Engineer: A phenylalanine in a loop marks the site on our target, a bacterial YbaK/aminoacyl-tRNA synthetase-associated domain-containing protein. The binder is a nanobody.

The target sequence is: MKTLVMETESKKPILVLMHGDCEVSTRQLARLMGVKHITPCEVEVAQKHTGYQVGGISPFGTRRQMPVYAESSLFQLSRIYINGGKRGFLVEIDPNNLREVLNVTEVEVALQASP

The starting nanobody is: QVQLVESGGGLVQAGGSLRLSCAASGRTSSNYAVGWYRQAPGKQRELVAAITTRSLPFYGDFVKGRFTISRGNAKNTVYLQMNSLSVEDTAVYYCAAELSRPGRKYNFLEEGFDYWGQGTQVTVSS

This is the structural model for those sequences.
């Protein structure tokens, strides 16, 4: 699983939780949120919002509280691996624990990534 | 203030099991998350397992189902059941506690934990 820091056209930051091998349909996400567009944050902006370095961004313990959107098909898995806050640091969890800890909004925005 | 005391470490043969305990004393009314970390000689300290104030478990990716973290019915004790141990599990195991704070989600990095125990040695022989 990967944690993406994205922003709306008004620069409001959000977190998107996605399968590591999938991409986010930003068009569909913007439609679901009722915003004009969603784009990835620049590296420095993402690091400022989260307090982590890119490649090690965790949705837990972020510097700024942000809305969390999670791909609904993540919850079909029995376990997932999420970054714990630094590169190479992965934490195994039951995906249902995300709901308990992060108050996620479930969305269906996964796109199969091309090799 | 919270004081953490680890116990249950020792020498065990590869393939064997150990159960570590982390007993907390002091501010017993505080809700806190507990983490187990380990450090082998020459290596950086790494998260083994953590359990939230609501008893939701998290594991380092190297655990691969071999360890189980749990809270005891005695409320101030957290256990780490370690099964299928290998020589690569040899390390000093530390218990740590993170106090729950308004507006802060759990942090799994070392600097996110407020209190640390002194550590218990686990040695796995082949």
């Amino acid at each position: 699983m990967k944690t993406l820091v994205m922003e709306t056209e008004s620069k409001k930051p959000i977190l998107v939780l996605m399968h590591g091998d999938c991409e986010v349909s930003t068009r569909q996400l913007a439609r679901l949120m009722g915003v004009k567009h969603i784009t990835p944050c620049e590296v420095e902006v993402a690091q400022k919002h989260t307090g982590y370095q890119v490649g090690g961004i965790s949705p837990f313990g972020t510097r700024r509280q942000m809305p969390v959107y999670a791909e609904s098909s993540l919850f079909q898995l029995s376990r997932i691996y999420i970054n714990g806050g630094k590169r190479g640091f992965l934490v195994e969890i039951d995906p249902n624990n995300l709901r308990e800890v992060l108050n996620v909004t479930e969305v269906e925005v996964a796109l199969q990534a091309s090799p | 203030q919270v004081q953490l005391v680890e116990s249950g470490g020792g020498l065990v043969q590869a393939g064997g099991s150990l159960r570590l305990s982390c007993a907390a004393s002091g501010r017993t009314s505080s809700n806190y998350a507990v983490g187990w970390y380990r450090q082998a000689p020459g290596k950086q300290r790494e998260l083994v397992a953590a359990i939230t104030t609501r008893s939701l478990p998290f594991y380092g990716d190297f655990v691969k189902g071999r360890f189980t973290i749990s809270r005891g019915n005695a409320k101030n004790t957290v256990y780490l059941q370690m099964n299928s141990l290998s020589v690569e599990d040899t390390a000093v195991y530390y218990c740590a506690a993170e106090l729950s704070r308004p507006g802060r989600k759990y942090n799994f990095l070392e600097e996110g934990f407020d209190y640390w125990g002194q550590g218990t040695q686990v040695t796995v022989s082949s």

What surrounds that phenylalanine?

Analyst: That is target F60, met by binder F58 in CDR2 and F108 in CDR3. Nearby, CDR2 also lies against a target strand and helix. Numbering is sequential along each chain rather than by an antibody scheme. All structures and outcomes here are computed, not measured.

Engineer: Each mutant faces the incumbent, the best design so far. With Y106R in CDR3, does the nanobody hold on as well as before?

Analyst: No, it is predicted to hold less well. Tyrosine packs against target V101 and shares a backbone hydrogen bond with G61, whereas arginine only grazes F60 and G61. Binder R54 also loses its salt bridge to target E100, and binder L109 its contact with target Y52. A charge probably suits this nonpolar patch poorly.

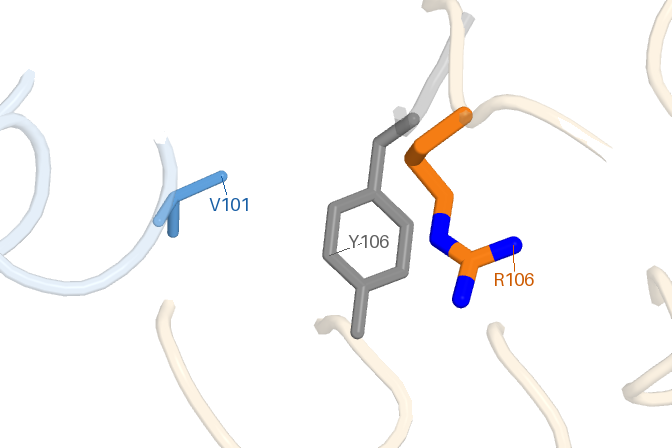
Y106R beside target V101, with the old side chain gray, the new one orange and the target blue. Throughout, dashed lines are the polar contacts of just the one model drawn; some don't hold up in repeat predictions, and the text doesn't count them.

Engineer: What does R54Y in CDR2 do to the interaction?

Analyst: It loosens the predicted interaction greatly. Arginine pairs with E100 on the target helix, while the mutant cannot be placed reliably. A bulky, neutral ring may fit badly beside that acid.

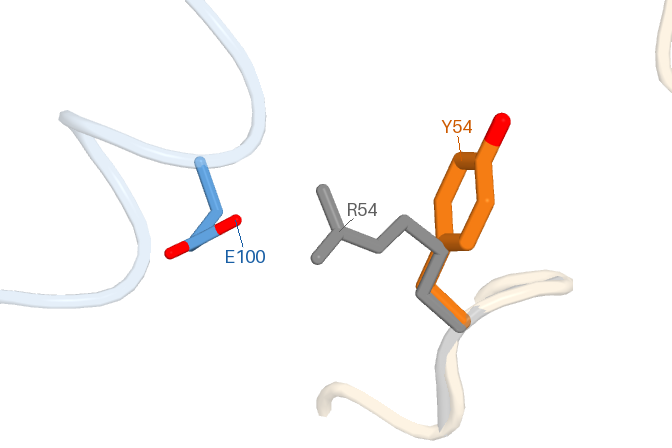
R54Y laid onto the earlier pose, near target E100.

Engineer: Is L56I in CDR2 better, worse or a tie?

Analyst: Better in the prediction, so it becomes the incumbent. Isoleucine keeps leucine's contacts with target N97 and E100 and adds V101, which binder F58 now reaches too. Branching closer to the backbone seems to fit the helix more snugly.

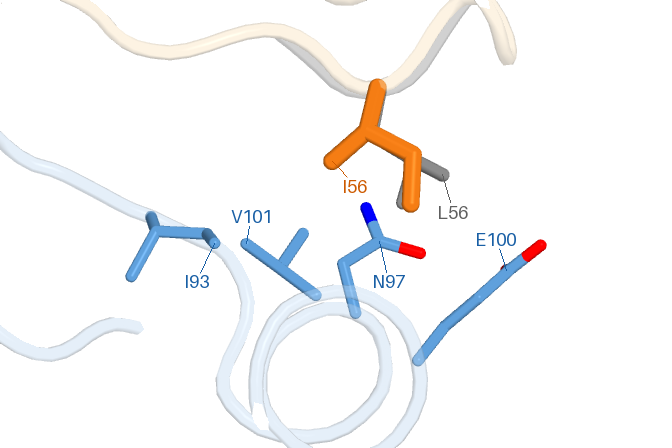
L56I among target I93, N97, E100 and V101.

Engineer: Does the F58D mutant, also in CDR2, keep its hold?

Analyst: No, its expected hold is far weaker. The incumbent's ring rests against target F60, I93 and V101, and with aspartate no dependable pose emerges. Burying a small, charged group among those hydrophobic side chains is probably costly.

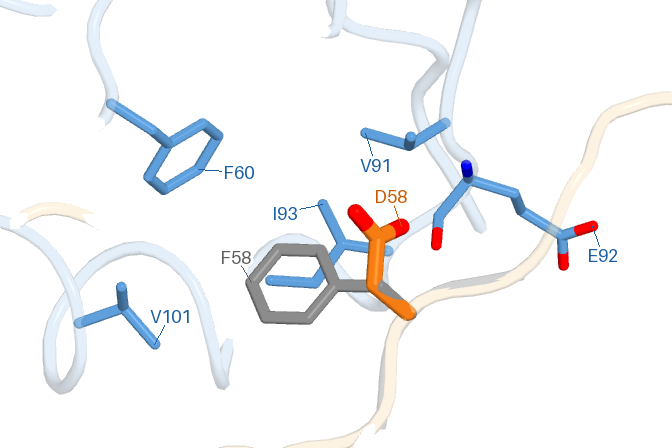
F58D laid onto the earlier pose, with target F60, V91, I93 and V101.

Engineer: How does K105Q in CDR3 affect the interaction?

Analyst: The modelled interaction holds, and the incumbent stays. Lysine's hydrogen bond to the backbone of target T62 gives way to glutamine packing against L102. Binder F108 gains target G84, while binder Y106 loses target V101, so the changes may offset each other.

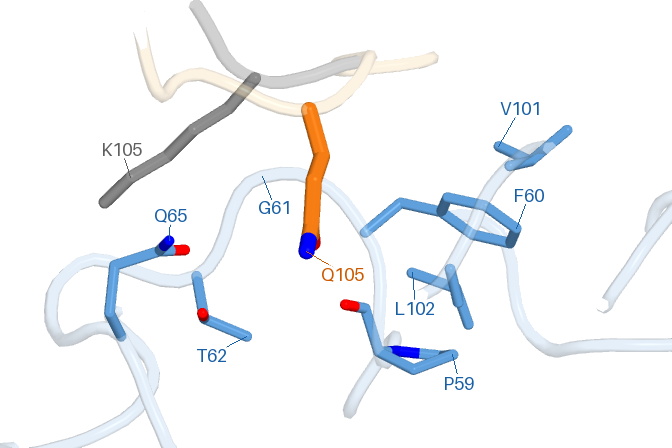
K105Q with target residues including T62, V101 and L102.

Engineer: How would you tag Y106F?

Analyst: A predicted tie, so tyrosine stays. The backbone bond to target G61 survives, the V101 contact goes, and binder F108 picks up target G84. The hydroxyl appears dispensable.

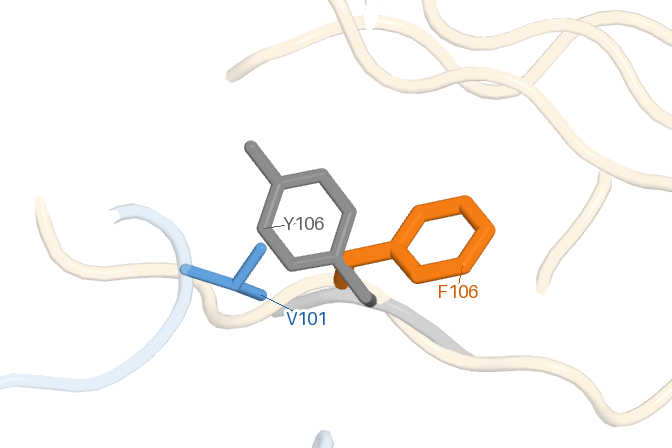
Y106F beside target V101.

Engineer: Does R54K hold on as well as the incumbent?

Analyst: Yes, about as well by prediction, though it is not adopted. Lysine loses the salt bridge to target E100 and finds no lasting contact. That suggests the bridge is optional, and that its loss alone does not explain tyrosine's result here.

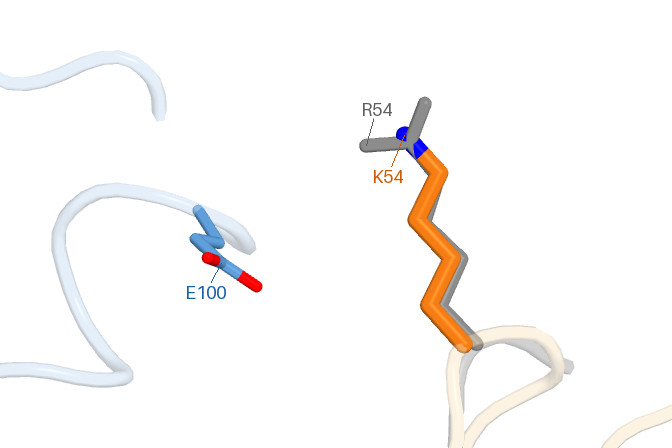
R54K near target E100.

Engineer: What does the CDR3 swap L109S do?

Analyst: It sharply loosens the computed interaction. Leucine nestles against G85, K86 and F89 in a target loop, and the serine mutant has no trustworthy placement. Serine is probably too small and polar to cover that surface.

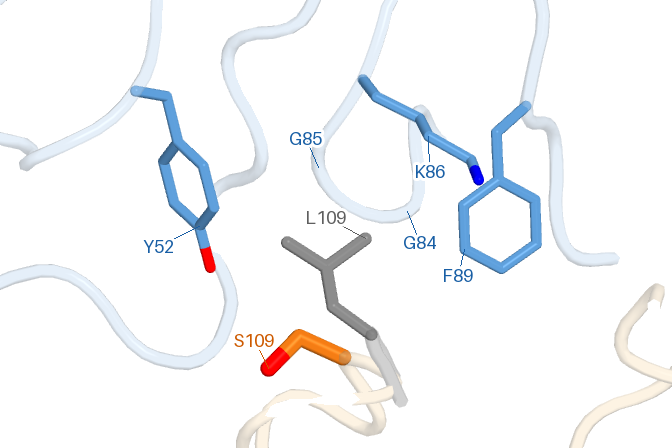
L109S laid onto the earlier pose, with target Y52, G85, K86 and F89.

Engineer: Better, worse or tie for Y59H in CDR2?

Analyst: A tie as modelled, leaving the incumbent in place. Both residues bond backbone to backbone with E92 on a target strand, a link that needs no particular ring.

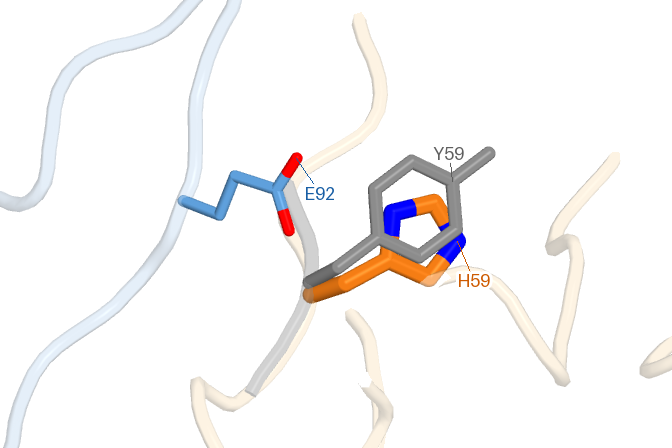
Y59H beside target E92.

Engineer: Does Y106V grip as well as before?

Analyst: Yes, the predicted grip is about equal, and the swap is not carried forward. Valine keeps the target G61 bond and V101 contact and adds F60, while binder F108 gains target G84. In this background, a smaller nonpolar side chain seems sufficient.

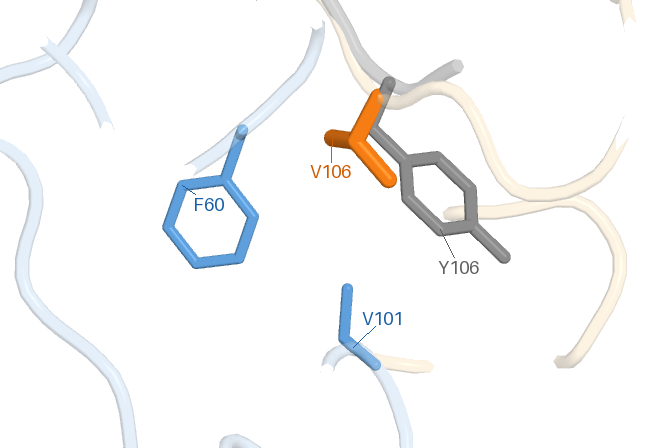
Y106V with target F60 and V101.

Engineer: What does A33L in CDR1 do to the interaction?

Analyst: It tightens the predicted interaction greatly and joins L56I in the incumbent. Neither alanine nor leucine touches the target consistently, so contacts do not explain the gain. Leucine might brace the binding loops from within the nanobody.

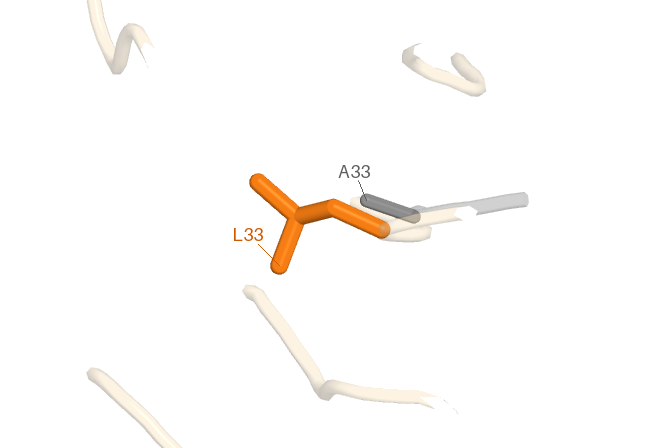
A33L, with no target residue close enough to draw.

Engineer: Which tag does L109H get?

Analyst: Worse, by prediction. Leucine in this incumbent lies against target Y52, G85, K86 and F89, but histidine only brushes G84, G85, K86 and F89. A new contact between binder N107 and target G61 does not make up the difference. As with serine, polarity seems unwelcome here.

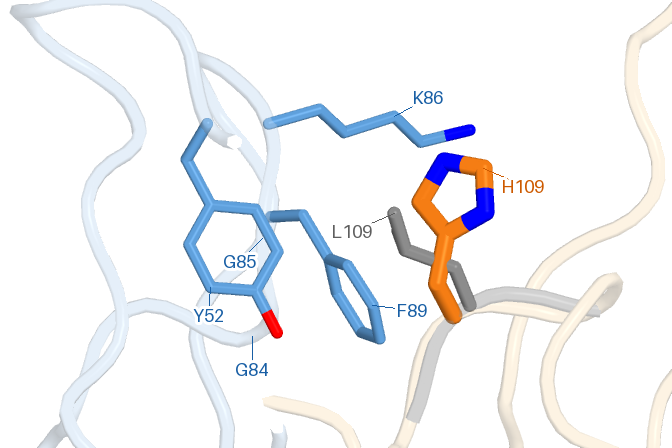
L109H among target Y52, G84, G85, K86 and F89.

Engineer: With R104L in CDR3, does the nanobody hold on as well?

Analyst: No, it is expected to hold less well. Arginine skims target T62 and Q65, leucine makes no stable contact, and binder R54 stops packing against target E100. Such light contacts explain little, but this edge position may prefer a polar side chain.

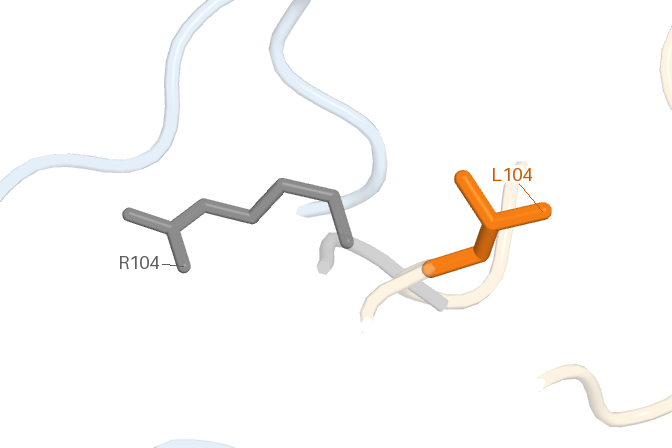
R104L with the old binder laid onto the new pose and no target residue close enough to draw.

Engineer: What does Y106V do now that the incumbent carries A33L?

Analyst: It loosens the modelled interaction, so tyrosine stays. Tyrosine now reaches target F60 as well as V101. Valine keeps V101 and the G61 bond but misses F60, and binder R54 loses its packing against target E100. A swap that ties in one background can cost something in another, perhaps because the ring is now better seated.

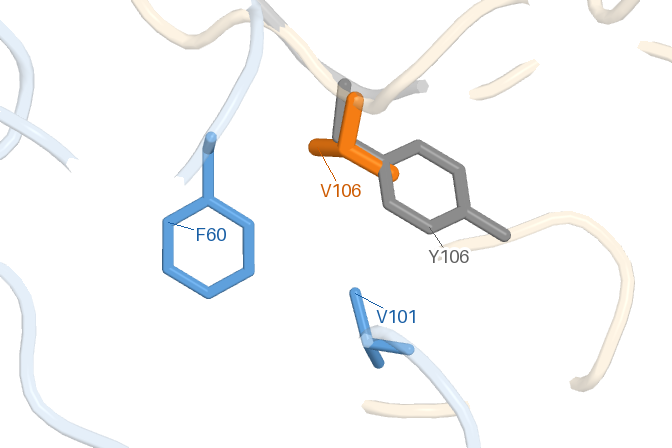
Y106V in the A33L background, with target F60 and V101.

Engineer: Is Y59F better, worse or a tie?

Analyst: A computed tie, and the incumbent is unchanged. The backbone bond to target E92 persists, although binder Y106 loses target F60. Together with histidine, this suggests the main chain matters more here than the hydroxyl.

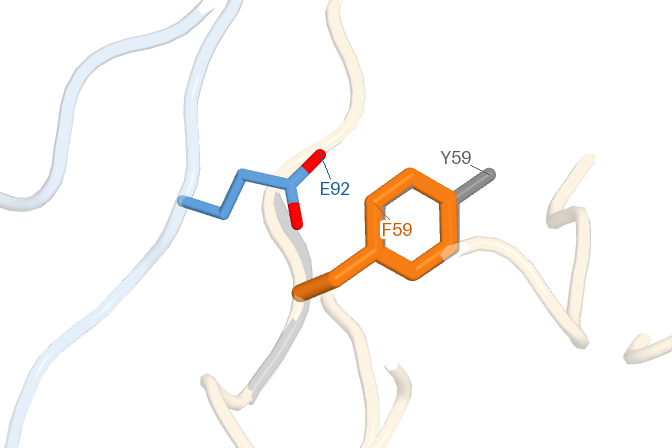
Y59F beside target E92.

Engineer: Does V34T in CDR1 hold onto the target as well as before?

Analyst: Yes, and it is predicted to hold better, so the swap is kept. Neither residue has a persistent target contact, which leaves the gain unexplained. Threonine has valine's shape with a hydroxyl replacing a methyl, and may change how CDR1 settles.

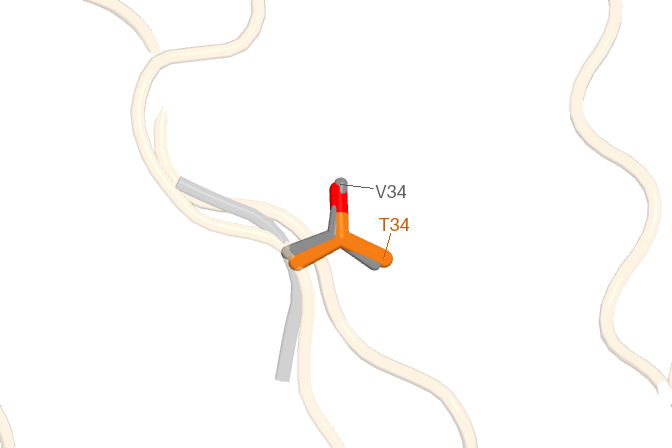
V34T, with no target residue close enough to draw.

Engineer: Which design is best overall?

Analyst: The one carrying A33L, V34T and L56I. Its predicted binding is far better than the start's, and its interface is modelled with confidence.

Its sequence is: QVQLVESGGGLVQAGGSLRLSCAASGRTSSNYLTGWYRQAPGKQRELVAAITTRSIPFYGDFVKGRFTISRGNAKNTVYLQMNSLSVEDTAVYYCAAELSRPGRKYNFLEEGFDYWGQGTQVTVSS

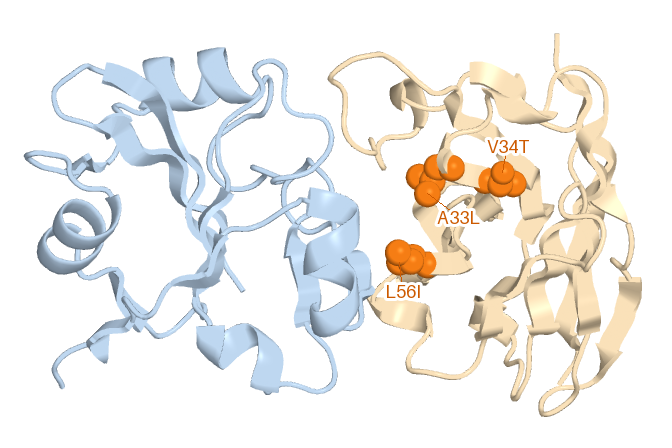
The final complex, with the target pale blue, the binder pale orange and side chains that differ from the start as orange spheres.

Engineer: So what does this target want from a binder?

Analyst: The predictions favor hydrophobic cover around target F60, supplied by binder rings at 58, 106 and 108. They also favor isoleucine at binder 56 against the helix, and leucine at 109 against target Y52, G85, K86 and F89. Backbone bonds join binder Y59, D61 and Y106 to target E92, L90 and G61 respectively, with other rings tolerated at 59. In the framework, binder L47 meets target F89, though L47, D61 and F108 are never varied, so their roles rest on contacts alone.

At the binder's edge, the predictions favor arginine or lysine at 54 and arginine over leucine at 104, and accept lysine or glutamine at 105. Away from the contacts, they prefer leucine at 33 and threonine at 34. They argue against aspartate at 58, arginine at 106, serine or histidine at 109, tyrosine at 54 and, once L33 is present, valine at 106.